The binder covered a largely helical surface of an Hpt domain-containing protein from Thalassotalea, where nonpolar side chains lay among serines, glutamines and charged residues. All structures and outcomes here were computed, not measured.

Target sequence: MANKPLIDETLLSGYIESLGKNIVEQMFGLYKEQSVIYINEIAATLPDGSQQDWHERCHKFKGAASSVGLLQMHAYMVEIEHSQAPSDEKQAFVKEMLALNEASIETFKKWLDTH

Starting minibinder, 63 residues: MKRYTEEEALDIVRKKLKPSFKDDEEFEEKYRKAERIIRFLFKNGYDDGADFILEFIKSLFQQ

Co-folded model of the target and the binder:
Amino acid sequence: MANKPLIDETLLSGYIESLGKNIVEQMFGLYKEQSVIYINEIAATLPDGSQQDWHERCHKFKGAASSVGLLQMHAYMVEIEHSQAPSDEKQAFVKEMLALNEASIETFKKWLDTH
Amino acid sequence: MKRYTEEEALDIVRKKLKPSFKDDEEFEEKYRKAERIIRFLFKNGYDDGADFILEFIKSLFQQ
């Protein structure tokens, strides 16, 4: 995981070639807003411990991350979306999601600014 | 949890957005752009991201 790049540069280059940089910038802008909403929805599942709610919300965020080429974020969500861990451990997963999402967004922005 | 096939996503875009345009040529230009996005993403195996992709297409047409 630590050796995997944060972003899929081949995918993003393909997006720019096929769709144009302005479209990719708009998609990234929406991802920044929506990713926070999705993570908050995942966190909101934890008080009652519903496994189905956890899985469904994680799966939705996983899909968004893969759509914009966030390789580490996607791999992490694959790892935890079916977790049956107790709510306190899942709270730690959400904290890790937030940190990884922030790092992924920063890397994406820097890459986009130089390409 | 709703998952969409590529064809379902394309159908949603056409049906929801075409009535907003009086100019068929303008609609078809924007639809071709949306189609390229959807087909490219589904070709790369991102059908699990359909909710995000459709939200993005909707945001494009609000501009």

From the binder's second helix, Ile37, Phe40 and Leu41 covered the region around target Tyr15 and Leu19. From its third, Phe52 and Phe56 lay against target Leu30 and its neighbours. This sequence served as the first working design, the best so far, on which new designs were built and against which they were judged.

The first design combined E55L, K58D and S59K and came out ahead in the prediction, becoming the working design. Binder Glu55 and Ser59 had only grazed target Leu30; Leu55 and Lys59 rested against it, and Leu55 also reached target Gln34. Position 58 made no lasting contact, and binder Asp48 left target His59. Better nonpolar cover for Leu30 may explain the gain.

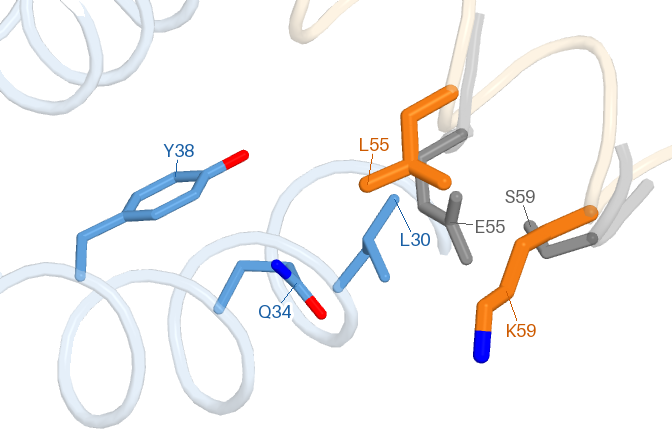
E55L and S59K near target Leu30 and Gln34, with old side chains gray, new ones orange and target residues blue. The close-ups each come from a single predicted structure, whose polar contacts are dashed; some don't hold up in repeat predictions, and the text doesn't count them.

Together, F40L, F52M and F56L were predicted to be harmful. They removed three binder rings that had covered target residues including Tyr15, Tyr31 and Met27. The new binder could not be placed reliably, so its contacts offered no explanation.

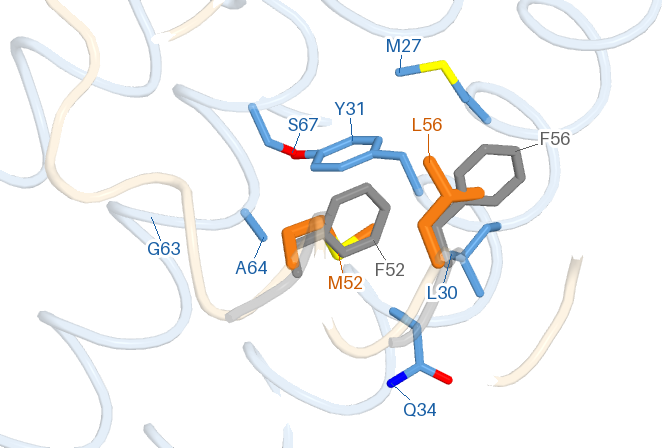
F52M and F56L near target Met27, Leu30 and Tyr31.

The design with N44R and F56H was superior by the score, and both mutations were kept. Binder Asn44 had touched target Leu11, whereas Arg44 formed a salt bridge with target Asp8 and met Thr10. Binder His56 gave up the phenylalanine's contacts with target Ile23, Gln26 and Met27, but retained Leu30, reached Gln34 and hydrogen-bonded to Tyr38. Either new polar pairing could have helped, even as binder Leu55 lost its packing.

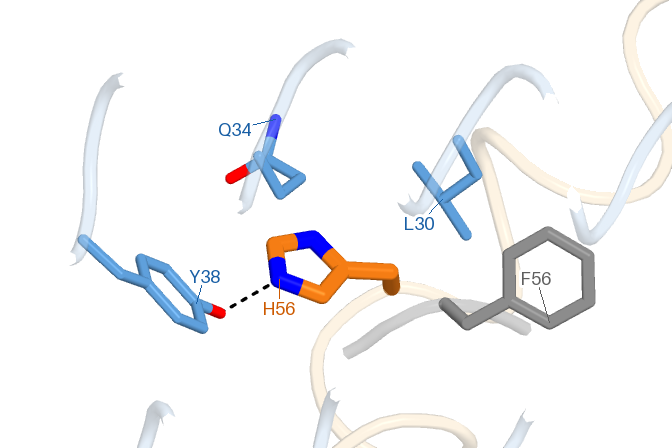
F56H near target Leu30, Gln34 and Tyr38, with the old binder laid onto the new pose.

Pairing F52I with F61L put the next design behind in the prediction. Binder Phe52 had spanned target Leu30, Gln34, Tyr38, Ala64 and Ser67. The smaller, branched isoleucine kept only Ala64 of these, settling by Lys60 and Gly63, while binder Leu61 loosened a contact with target Ile23.

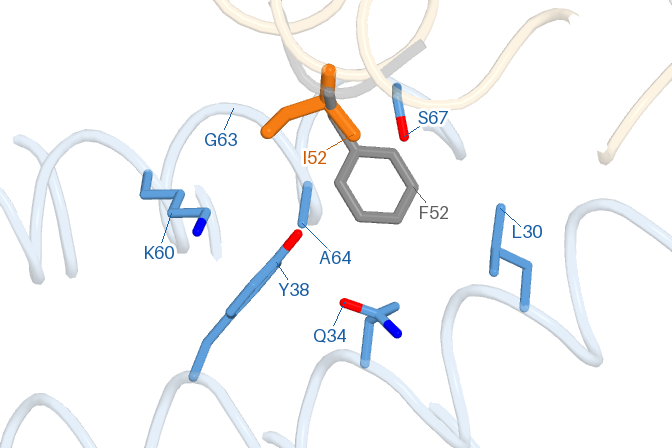
F52I among target Leu30, Tyr38, Gly63 and Ala64.

F52L with L55F was inferior by the score. Binder Leu52 traded the ring's broad contacts for target Gly63 alone, and Phe55 lost the leucine's faint touch on target Tyr38 and Lys60. A ring at position 55 apparently could not replace one at 52.

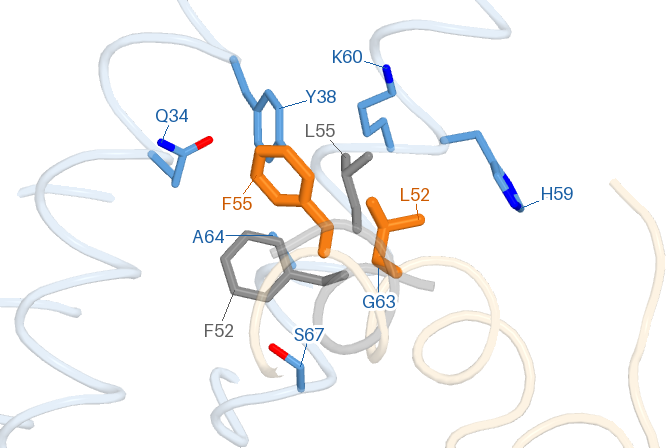
F52L and L55F near target Tyr38, Lys60 and Gly63.

Next came L41Y with F52L, a combination predicted to be harmful. Binder Tyr41 stayed on target Ser67 and added a hydrogen bond to Ser66, but Leu52 retained only target Tyr38 and Ala64. The repeated setbacks suggested that this site suited a broad aromatic ring, although position 52 never changed alone.

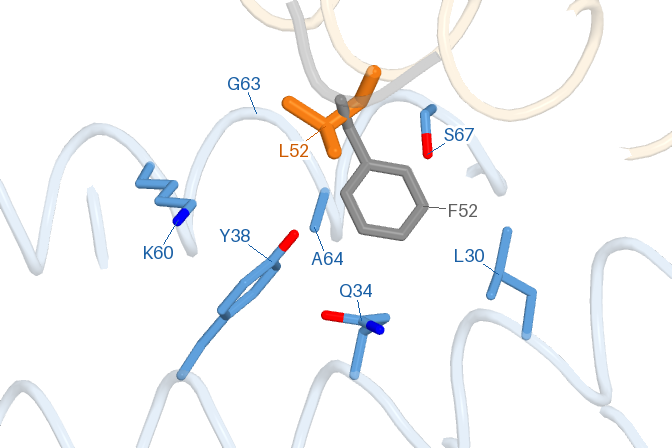
F52L among target Leu30, Gln34, Tyr38 and Ala64.

K33Q and R36A came out far ahead in the prediction and entered the working design. Both binder positions touched target Leu19 before and after, and binder Phe61 left target Ile23, so the contacts did not explain the gain. Possibly it helped to remove long, positively charged side chains from beside a nonpolar residue, since shielding a charge from water is costly.

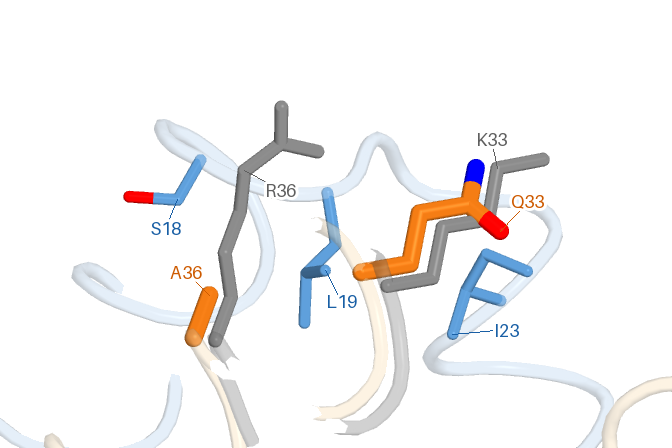
K33Q and R36A beside target Ser18, Leu19 and Ile23.

A design carrying Q33F and D51Y was far inferior by the score. Binder Phe33 kept target Leu19 and added Ile23, while Tyr51 lost the aspartate's marginal contact with target His59. These small differences left so large a setback unexplained.

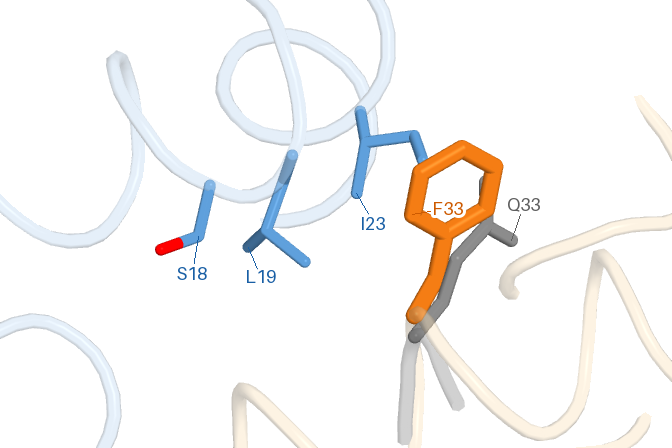
Q33F beside target Leu19 and Ile23.

F40Y and L60A together were predicted to be very harmful. Binder Phe40 had lain on target Gly14, Tyr15 and Ser18, and Leu60 on target Gln26, Met27 and Leu30. An awkward hydroxyl or the lost leucine bulk might have been responsible, but no dependable model of the complex emerged to support either idea.

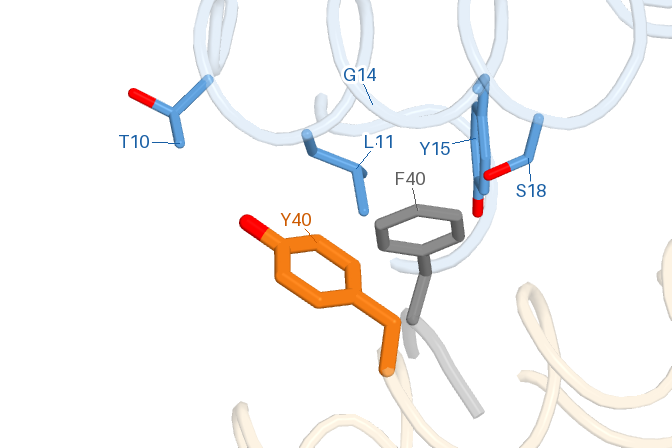
F40Y near target Gly14, Tyr15 and Ser18.

With F40L and G49A, the design came out ahead in the prediction, and both were carried forward. Binder Leu40 released target Ser18 but kept Gly14 and Tyr15, which binder Leu41 now touched too. Binder Ala49 preserved the backbone hydrogen bond to target Ser66 and added packing against Ser66 and Ser67, plausibly filling a small gap with its methyl group. F40L had also appeared in a losing design, a reminder that a group's outcome need not apply to each member.

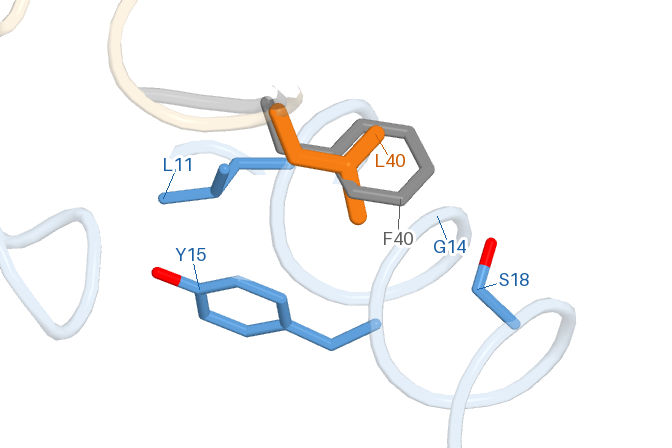
F40L near target Gly14, Tyr15 and Ser18.

A9L plus L60I was predicted to be harmless but no improvement, so the working design stood. Binder position 9 had no stable target contact in either form. Ile60 met target Met27 and Leu30 just as leucine had, in keeping with their similar size and chemistry.

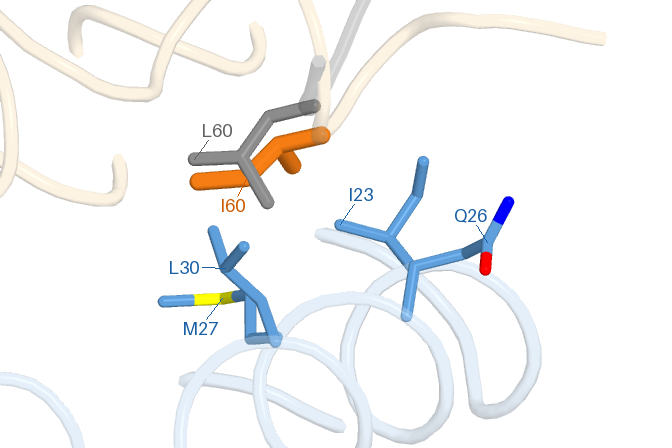
L60I beside target Met27 and Leu30.

When E26L accompanied L60I, the design came out about level in the prediction and was not adopted. Neither glutamate nor leucine at binder position 26 engaged the target, and Ile60 again preserved the contacts with target Met27 and Leu30.

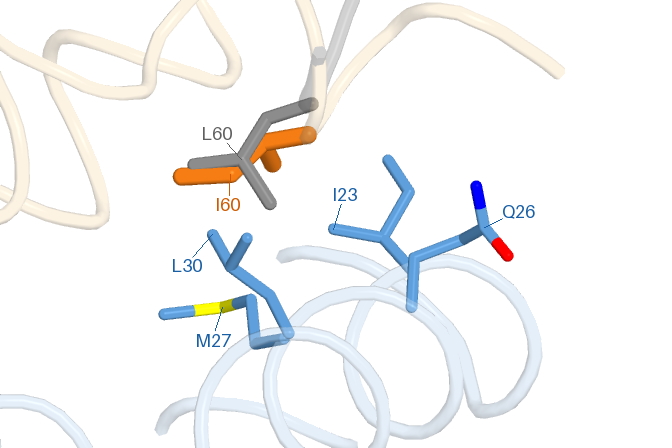
L60I near target Ile23, Gln26, Met27 and Leu30.

The trio R3D, A50G and L60I was roughly equal by the score, leaving the working design in place. Binder Asp3 gained a hydrogen bond to target His59, where arginine had made no lasting contact, and position 50 stayed unengaged. However, Ile60 lost target Leu30, and binder Ala49 lost its bond to target Ser66. Gains and losses may have cancelled.

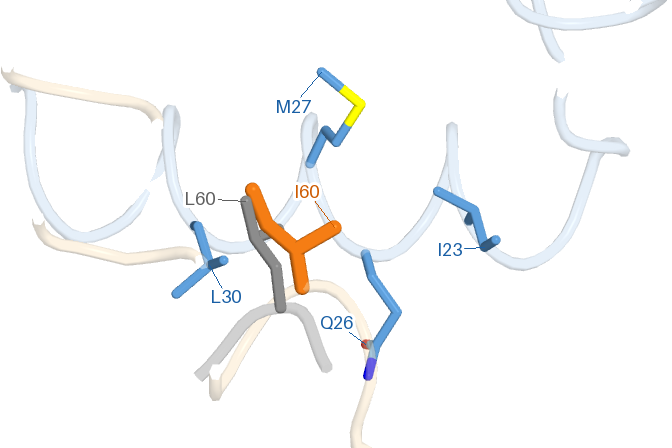
L60I with target Gln26, Met27 and Leu30.

D48E, A49N and H56E left the design far behind in the prediction. Binder Glu48 kept the salt bridge to target Lys62 and the hydrogen bond to His74, but lost the bond to Ser66. Asn49 exchanged target Ser66 and Ser67 for Gly63, and binder Glu56 abandoned the histidine's partners for target Ala64. The larger residues at 48 and 49 may have fitted poorly, though the loss at 56 could have mattered as much.

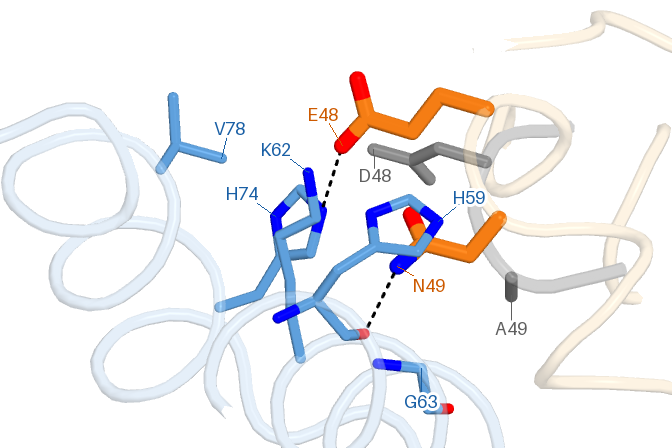
D48E and A49N near target Lys62, Gly63 and His74, with the old binder laid onto the new pose.

The combination of H56V and Q63N was inferior by the score. Binder Val56 still touched target Leu30 but lost Gln34 and the hydrogen bond to Tyr38. Binder Asn63, one carbon shorter than glutamine, no longer bonded to target Gln26. Renewed packing by binder Leu55 apparently did not compensate.

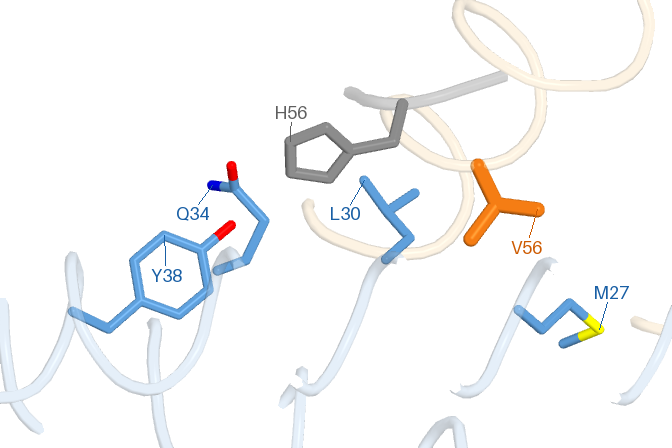
H56V near target Leu30, Gln34 and Tyr38.

D48H, H56D and Q63A were jointly predicted to be very harmful. Binder His48 lay against target Lys62 and His74 without the aspartate's salt bridge or hydrogen bonds, and Ala63 lost target Gln26. Binder Asp56 still bonded to target Tyr38 but no longer covered Leu30 and Gln34, so keeping that bond was not enough to protect this design.

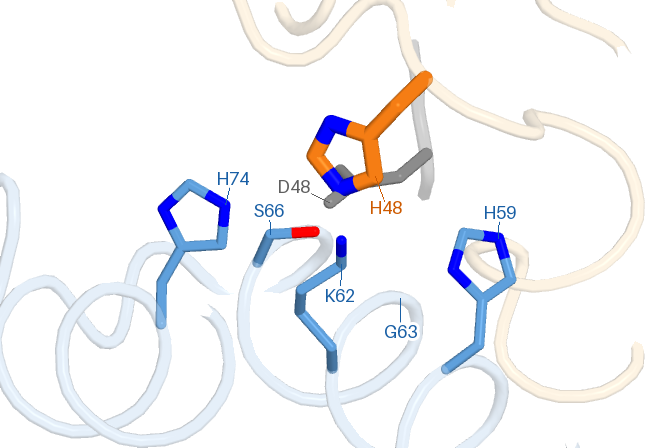
D48H near target Lys62, Ser66 and His74.

The best design overall was the one formed by adding F40L and G49A, which also carried K33Q, R36A, N44R, E55L, F56H, K58D and S59K. It came out far ahead of the start in the prediction, with a confidently modelled interface.

Final sequence: MKRYTEEEALDIVRKKLKPSFKDDEEFEEKYRQAEAIIRLLFKRGYDDAADFILLHIDKLFQQ

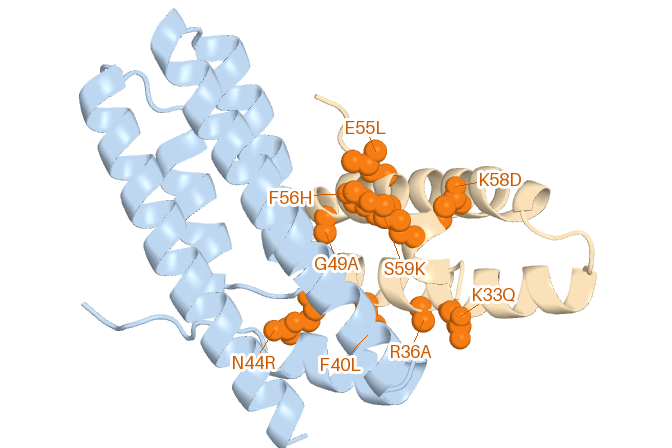
The final complex, with the target pale blue, the binder pale orange and side chains that differ from the start as orange spheres.

Against this target, the predictions favored a nonpolar centre bordered by matched polar groups, although every mutation was judged in combination. On the binder's second helix, that meant hydrophobic Ile37, Leu40 and Leu41 around target Tyr15, and uncharged Gln33 and Ala36 beside target Leu19. On the third, it meant aromatic Phe52 reaching from target Leu30 to Ala64, His56 both packing and bonding to target Tyr38, small Ala49 against target Ser66, and leucine or isoleucine at 60 over target Met27. At the edges, binder Arg44 and Tyr46 paired with target Asp8, binder Asp48 with target Lys62, Ser66 and His74, and binder Gln63 with target Gln26.

The predictions disfavored designs that removed the ring at binder position 52, replaced Asp48, put an acid or valine at 56, or shortened Gln63, as well as the pairs Q33F with D51Y and F40Y with L60A. They favored side chains that fitted their local partners while leaving the central packing intact.